Sequence variants of a nanobody designed against HicA

The target is the bacterial toxin HicA.

Target sequence: MNARRILERILFGSKNVRFDDLIKLAEAYGFRLERTNGSHHIFIHTGVRELLNLQDVNGMAKPYQIRQLLKLVEMYSLKIGE

Starting nanobody (VHH), numbered sequentially rather than by an antibody scheme: EVQLVESGGGLVQPGGSLTLSCAASGFTDDWTIMAWYRQAPGKKRELVAGIINTGFTAYMDSVKGRFTISRDNAKNSVYLQMNSLRAEDTAVYYCARIDFTDSPPGPFYHWGQGTLVTVSS

Backbone model:
């Protein structure tokens, strides 16, 4: 599923966002995997001070992880493809 | 206290245009997802358009090409430009903010009181 379709599902209030889709969305905003520690996937972005820690929980994204990503996107004015 | 106040509704002829406004206040955290919903008498409330803070937008099929959602972060406002209005667009239009929370988990909606749009000759 591409990043724009993932955003549409979030806008339509979907509760069932897969972890793989959250990863694709983060990468579309320019985050890159720095390291993995157990189930934790640590992402970095050259324009963002904070680390983004996404945890795979039974193949699903938790709502707080979606919120964490979207907060960074807003704070740093990130755009898809950056 | 969180408040969403819609304005700009009214009576308009088919083919006409209106601009709806939604002023948001009382939010203490980042403003991430805003949407317009509508509800015609006897029908379920339906999503019309949504916008994420970075400018990504999505629309229901029947309004694509006719309606445009936009936001002005400096004014904490969201707009819906409605062009080529049709009788089936008659409804109460609601501004909504969608927050993702852990407790309760999932999307949580904040709603305005609505503004009436009537499309009639």
């Amino acid at each position: 599923m591409n990043a724009r379709r993932i955003l549409e599902r979030i806008l339509f209030g979907s509760k069932n966002v897969r972890f793989d889709d959250l990863i694709k969305l983060a990468e579309a905003y320019g985050f890159r995997l720095e390291r993995t520690n157990g189930s934790h996937h640590i992402f970095i972005h050259t324009g963002v001070r904070e680390l983004l820690n996404l945890q795979d929980v039974n193949g699903m994204a938790k709502p707080y992880q979606i919120r964490q990503l979207l907060k960074l996107v807003e704070m740093y004015s990130l755009k898809i493809g950056e | 206290e969180v408040q969403l106040v819609e304005s700009g509704g009214g009576l308009v002829q088919p083919g006409g245009s209106l601009t709806l406004s939604c002023a948001a206040s009382g939010f203490t955290d980042d403003w991430t997802i805003m949407a317009w919903y509508r509800q015609a008498p006897g029908k379920k409330r339906e999503l019309v358009a949504g916008i994420i803070n970075t400018g990504f937008t999505a629309y229901m099929d029947s309004v694509k090409g006719r309606f445009t959602i936009s936001r002005d972060n400096a004014k904490n406002s969201v707009y819906l430009q409605m062009n080529s209005l049709r009788a089936e667009d008659t409804a109460v239009y609601y501004c909504a903010r969608i927050d993702f929370t852990d407790s309760p988990p999932g999307p949580f909606y904040h709603w305005g009181q609505g503004t009436l749009v009537t499309v009639s000759s």

All structures and outcomes described here are computed predictions, and none has been measured experimentally.

Under p.Phe56Met, predicted affinity for the target goes down. In the starting nanobody, Phe56 of CDR2 lies against Arg4, Leu7, Glu8 and Leu11 on a target helix. The methionine variant cannot be placed reliably on HicA, so its contacts are unknown. A flexible chain is plausibly a poor substitute for a flat, rigid ring on this surface. The starting design remains the parent sequence.

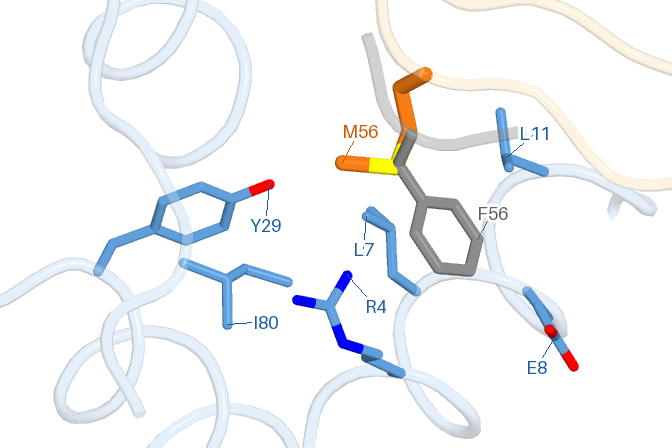
The p.Phe56Met change beside target Arg4, Leu7, Glu8 and Leu11, with the old side chain in gray, the new one in orange and target residues in blue. Only one of the repeated predictions is pictured each time, with dashes for its possible hydrogen bonds; a bond that most other predictions lack is treated as absent in the text.

The p.Asn53Lys variant brings no gain and no loss in predicted binding. Asn53 of CDR2 rests against target Glu74, and lysine keeps that contact while adding a salt bridge. The attraction may be offset by the cost of desolvating the charges and ordering a long side chain. The change is not retained.

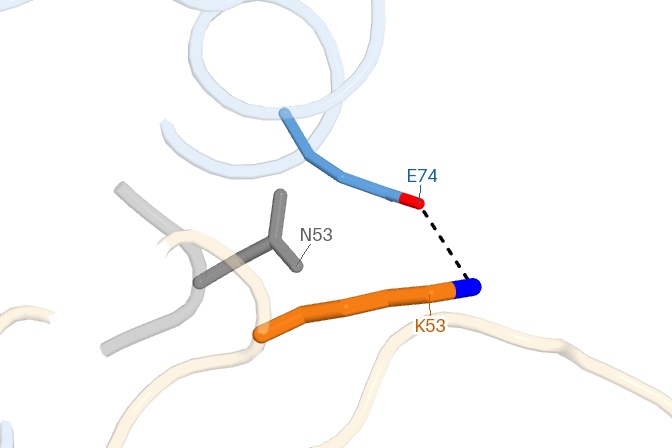
The p.Asn53Lys change with target Glu74.

The modelled effect of p.Thr101Ile on binding is neutral. Threonine and isoleucine at this CDR3 position both only graze target Pro63, so the added hydrophobic surface appears to find little use. Elsewhere, binder Asp29 loses its salt bridge with target Arg67 without an evident net penalty. The parent sequence keeps Thr101.

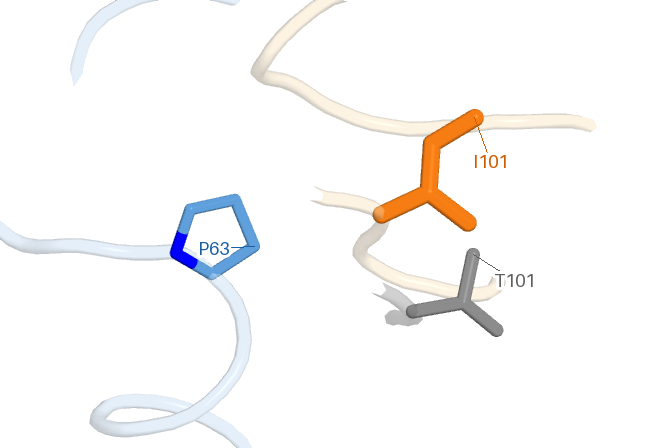
The p.Thr101Ile change with target Pro63.

Against the target, the p.Gly50Glu/p.Asn53Asp variant is predicted to perform worse than the parent sequence. In CDR2, Gly50 originally makes glancing contact with target Leu11, and Asn53 meets target Glu74. No dependable binding geometry emerges for the variant. Glutamate may force bulk and charge against a nonpolar patch, and aspartate may repel Glu74, but the two effects cannot be separated. Neither change is kept.

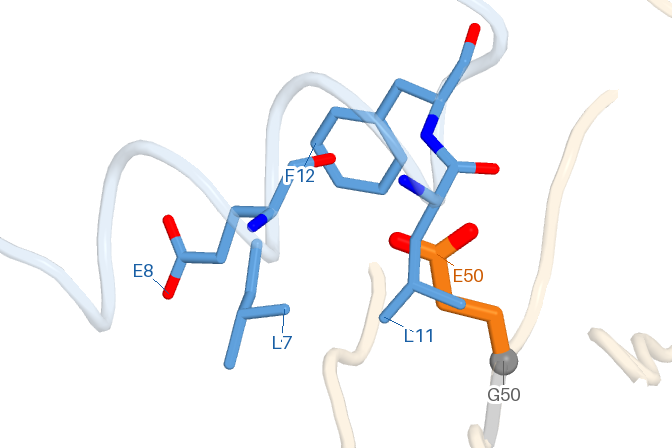
The p.Gly50Glu change, laid onto the earlier design's pose, with target Leu7, Glu8, Leu11 and Phe12.

Under p.Trp31Phe/p.Pro107Arg, computed affinity goes up. Trp31 of CDR1 only brushes target Glu74, and the phenylalanine replacing it has no persistent target contact. In CDR3, Pro107 lies against target Gly13 and Lys15, whereas arginine keeps the Gly13 contact and hydrogen-bonds to the backbone of target Ile10 and Leu11. Binder Asp30 also gains a salt bridge with target Lys71. Carbonyls near the end of a helix are good partners for a guanidinium group, which offers a plausible explanation, although neither change is tested alone. This variant becomes the parent sequence.

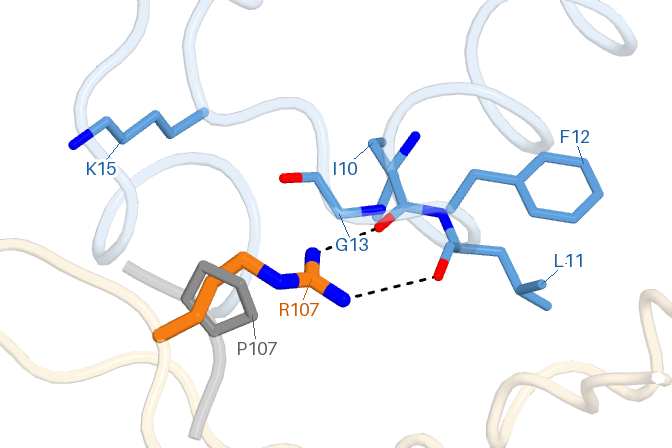
The p.Pro107Arg change with target Ile10, Leu11, Phe12, Gly13 and Lys15.

The p.Phe56Trp/p.Asp102Leu variant is dropped, as it is predicted to bind far worse. In the parent sequence, Phe56 covers target Arg4, Leu7 and Glu8, while Asp102 of CDR3 sits against target Tyr64. The variant's position on HicA is too uncertain to assign contacts. The indole may be too large for the phenyl site, or leucine may suit the surroundings of Tyr64 less well than a polar residue does.

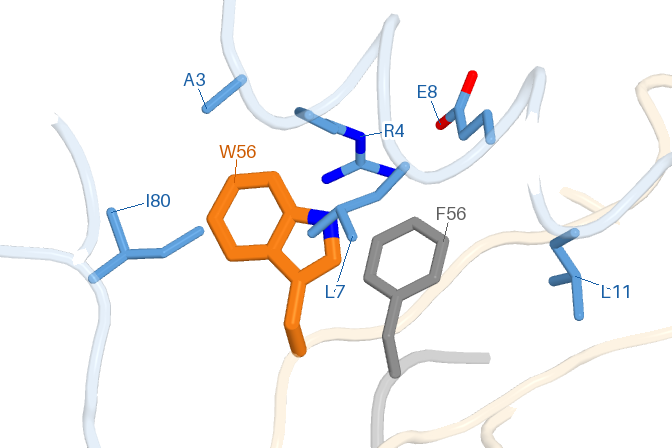
The p.Phe56Trp change with target Arg4, Leu7, Glu8 and Leu11.

The predicted effect of p.Thr54Leu/p.Gly106Lys on binding is detrimental. Thr54 of CDR2 contacts target Val73 and Gly106 of CDR3 skims target Pro63, but neither replacement holds a stable contact. Binder Phe100 also comes away from target Ile10, Ile66 and Arg67. New hydrogen bonds, from binder Asp102 and Arg107 to the backbone of target Tyr64 and Gly13 respectively, apparently fail to compensate. Losing the flexible glycine could reshape CDR3, though the leucine may contribute too. Both changes are discarded.

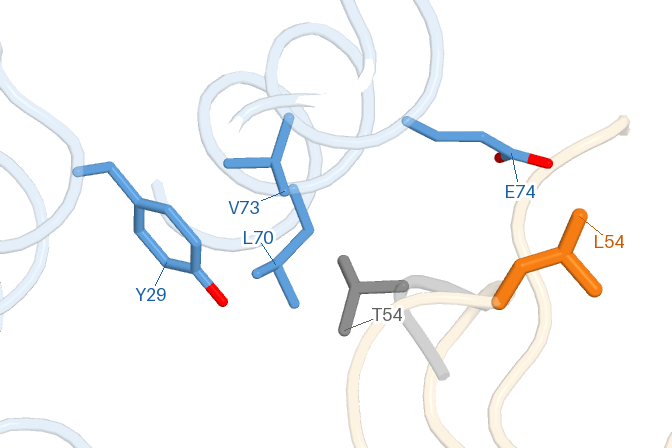
The p.Thr54Leu change with target Tyr29, Leu70, Val73 and Glu74.

Against HicA, the p.Asp30Thr/p.Ile33Trp variant is expected to perform worse than the parent sequence. Both changes lie in CDR1. Threonine gives up the salt bridge from Asp30 to target Lys71 and only grazes target Glu74. Where Ile33 lightly touches target Ile10 and Leu11, tryptophan presses against both and reaches target Leu70, while binder Phe100 loses target Ile66. The larger ring may gain its contacts at the expense of neighboring packing, but its effect is not isolated. The parent sequence stands.

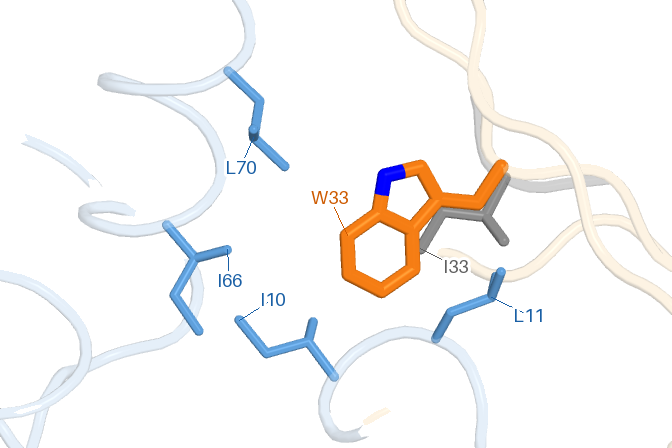
The p.Ile33Trp change with target Ile10, Leu11, Ile66 and Leu70.

Under p.Phe31Leu, modelled affinity goes down. Phe31 of CDR1 has no lasting contact with HicA, and leucine only just reaches target Glu74. The salt bridge between binder Asp30 and target Lys71 disappears, but these contacts do not clearly explain the result. The aromatic ring may help to shape the loop, and Phe31 is retained.

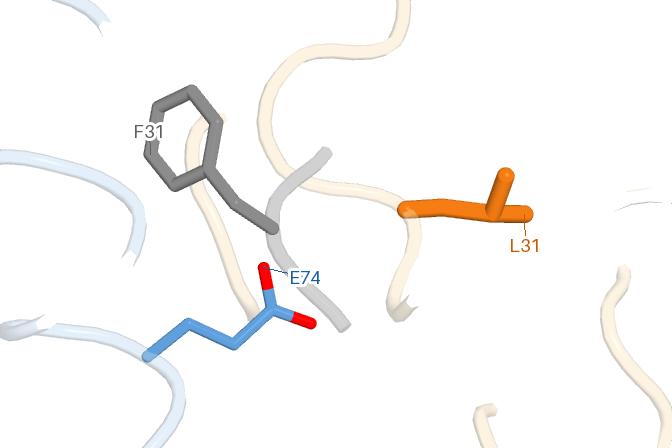
The p.Phe31Leu change with target Glu74, the old binder laid onto the new pose.

The p.Asn53His variant shows neither gain nor loss in computed binding. Histidine rests against target Glu74 as asparagine does. The backbone of binder Phe31 gains a hydrogen bond to that glutamate, and binder Ile33 settles against target Leu11, with no net benefit. Together with the lysine result, this suggests that position 53 tolerates different neutral polar or basic side chains. Asn53 stays.

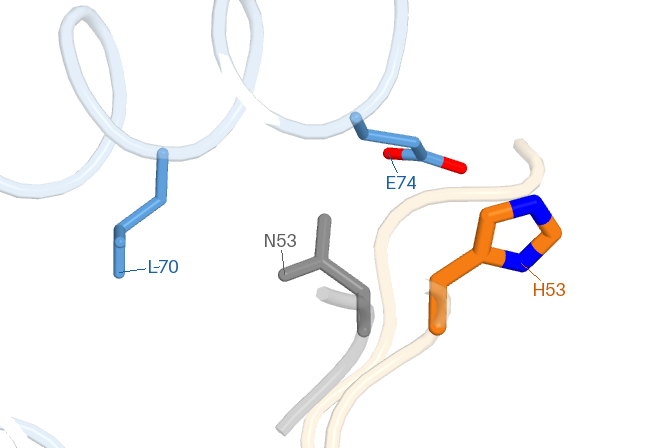
The p.Asn53His change with target Leu70 and Glu74.

The effect of p.Ile52Phe/p.Phe100Thr on predicted binding is strongly detrimental. Ile52 of CDR2 contacts target Leu7 and Leu11, and phenylalanine extends this to target Ile10 and Leu70. In CDR3, however, Phe100 spans target Ile10, Pro63, Ile66 and Arg67, whereas threonine merely brushes Pro63 and Arg67. A small polar residue probably leaves this largely hydrophobic site underfilled, although crowding by the new CDR2 ring cannot be excluded. Neither change is carried forward.

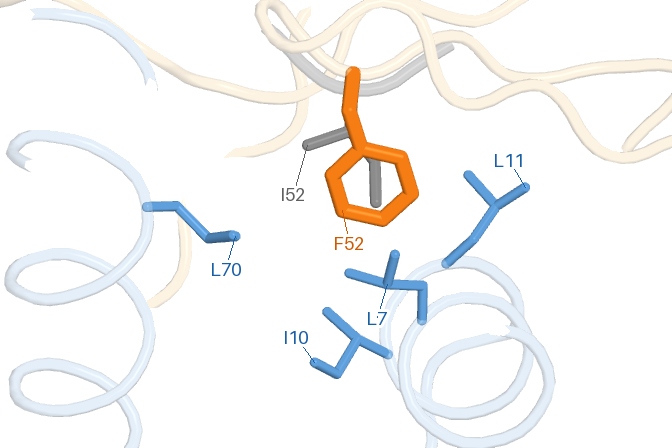
The p.Ile52Phe change with target Leu7, Ile10, Leu11 and Leu70.

Against the target, the p.Tyr59Met variant is predicted to perform on par with the parent sequence. Tyr59 of CDR2 has only marginal contact with target Phe12, and methionine has no consistent partner, as befits a peripheral position. Binder Asp30 again loses its salt bridge with target Lys71, this time at no apparent cost, suggesting that the pair is dispensable. The change is not adopted.

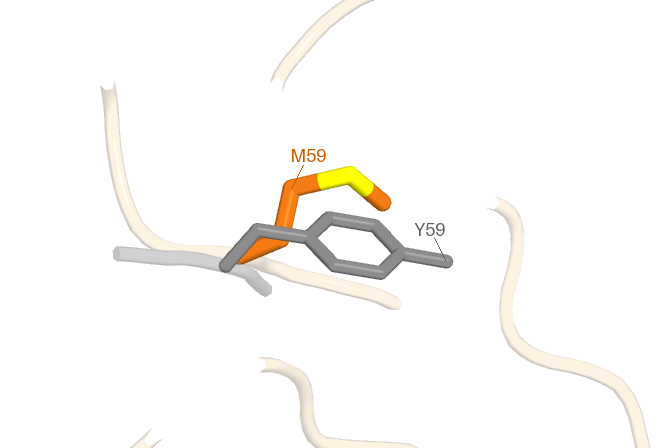
The p.Tyr59Met change, with no target residue near enough to be drawn.

Under p.Thr32Ile, predicted affinity rises. Thr32 of CDR1 makes no sustained target contact, whereas isoleucine lies against target Arg67 and Lys71. Binder Ile33 now engages target Ile10 and Leu11, and binder Asp102 hydrogen-bonds to the backbone of target Tyr64, although binder Phe100 loses Arg67. Arginine and lysine have long aliphatic stems, and covering them with a nonpolar side chain may help to seat CDR1. This variant becomes the parent sequence.

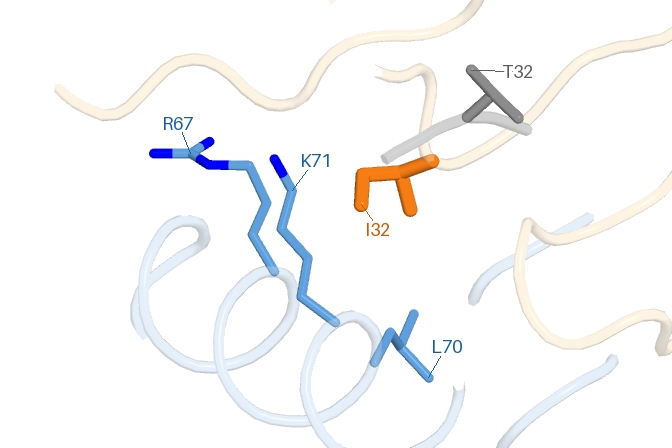
The p.Thr32Ile change with target Arg67, Leu70 and Lys71.

The p.Pro105Leu variant is dropped, with far weaker modelled binding. Pro105 of CDR3 sits against target Pro63, while leucine finds no stable partner. Binder Asp102 loses both its packing and its hydrogen bond with target Tyr64, and binder Ile33 parts from target Leu11. These wider losses suggest that the proline ring also holds CDR3 in a conformation that fits HicA.

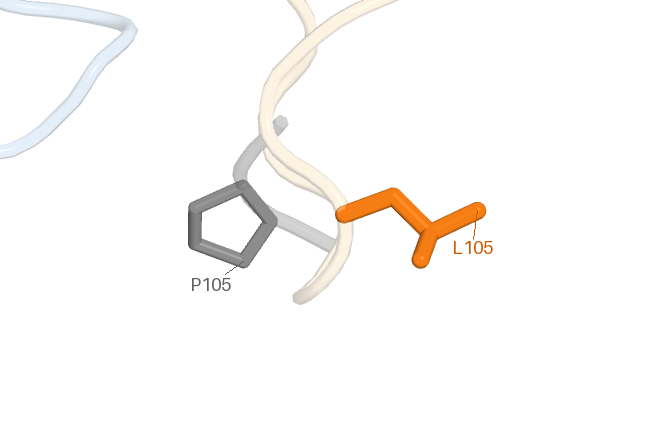
The p.Pro105Leu change, the old binder laid onto the new pose, with no target residue near enough to be drawn.

The computed effect of p.Asp30Tyr/p.Phe56His on binding is severely detrimental. Binder Asp30 only grazes target Lys71 in the current parent sequence, and tyrosine lies against both Lys71 and target Met75. Histidine keeps the contacts of Phe56 with target Arg4 and Leu7 but loses Glu8. The whole nanobody shifts: its Phe31 meets target Leu70, and its Ile33 and Ala35 meet target Phe12. Meanwhile, binder Ile32 leaves target Arg67 and Lys71, and Ile33 leaves target Ile10. Either the added bulk in CDR1 or the smaller, more polar ring in CDR2 could drive this rearrangement. Both changes are rejected.

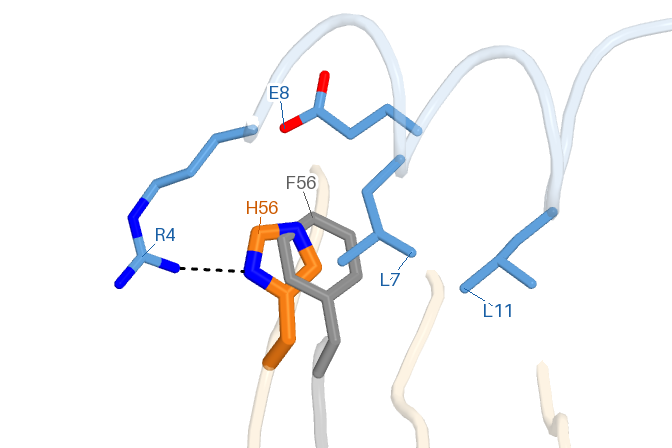
The p.Phe56His change with target Arg4, Leu7, Glu8 and Leu11.

Against HicA, the p.Thr54Arg/p.Gly55Glu variant is predicted to perform better than the parent sequence. In CDR2, Thr54 rests on target Leu70 and Val73, whereas arginine forms a salt bridge with target Glu74. Gly55 has no regular partner, but glutamate lies against target Lys79. Binder Ile32, Ile52 and Asn53 gain contacts with target Glu74, Leu70 and Val73, respectively, while Ile32 releases target Arg67 and binder Ile33 releases target Ile10 and Leu11. Each new side chain meets an opposite charge, so electrostatic complementarity is a reasonable inference, though the benefit can be assigned only to the pair. Both changes enter the parent sequence.

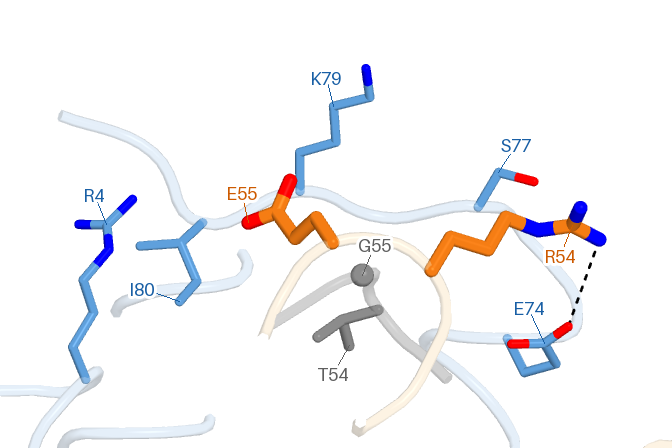
The p.Thr54Arg/p.Gly55Glu changes with target Arg4, Glu74, Ser77 and Lys79, the old binder laid onto the new pose.

Under p.Phe56Thr, expected affinity falls steeply. Phe56 covers target Arg4, Leu7 and Glu8, of which threonine retains only Leu7. Binder Ile32 also loses target Glu74, and binder Asn53 loses its contact with target Val73 and its hydrogen bond to the backbone of target Leu70. The phenyl ring therefore seems to anchor CDR2, a reading consistent with the methionine, tryptophan and histidine variants. Phe56 is kept.

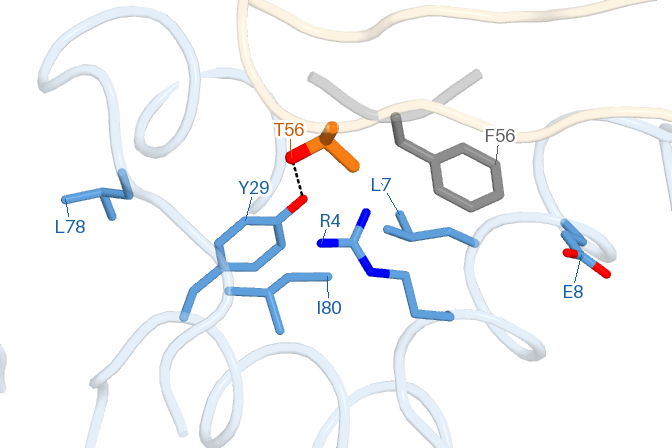
The p.Phe56Thr change with target Arg4, Leu7, Glu8 and Tyr29.

The best design overall is p.Trp31Phe/p.Thr32Ile/p.Thr54Arg/p.Gly55Glu/p.Pro107Arg. It is predicted to bind far better than the starting nanobody, and its interface is modelled with confidence.

Final sequence: EVQLVESGGGLVQPGGSLTLSCAASGFTDDFIIMAWYRQAPGKKRELVAGIINREFTAYMDSVKGRFTISRDNAKNSVYLQMNSLRAEDTAVYYCARIDFTDSPPGRFYHWGQGTLVTVSS

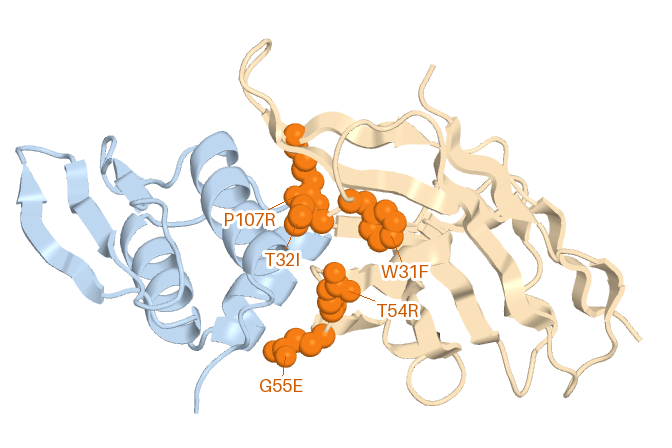
The whole final complex, with HicA in pale blue, the nanobody in pale orange and the side chains that differ from the start as orange spheres.

The predictions favor a binder that covers the nonpolar faces of the HicA helices with closely fitted side chains. The best-supported preference is phenylalanine at binder position 56, against target Arg4, Leu7 and Glu8. Binder Phe100 appears to play a similar part at target Pro63, Ile66 and Arg67, although it is changed only in combination. Isoleucine is preferred to threonine at binder position 32, where it finally contacts target Leu70 and Glu74. Binder Ile52 adds aliphatic packing against target Leu7, Leu11 and Leu70, as does framework Leu47 against target Leu11 and Phe12.

Around this core, the favored design has complementary polar groups. Its Arg107, introduced with Phe31, hydrogen-bonds to the backbone of target Ile10 and Leu11, and its Arg54 and Glu55 face target Glu74 and Lys79. Binder Asn53 and framework Arg71 also engage Glu74, while binder Asp29 pairs with target Arg67 and binder Asp102 rests on target Tyr64. The charge match is imperfect, since binder Asp30 ends up near the likewise acidic Glu74.

The predictions argue against replacing binder Phe56, and against leucine in place of Pro105 or Phe31, both of which may support loop shape. On the weaker evidence of paired changes, they also disfavor a small polar residue at binder position 100, tryptophan at 33, and acidic residues at 50 and 53. An added salt bridge or a larger contact surface does not by itself improve predicted binding, particularly when existing packing is lost alongside it.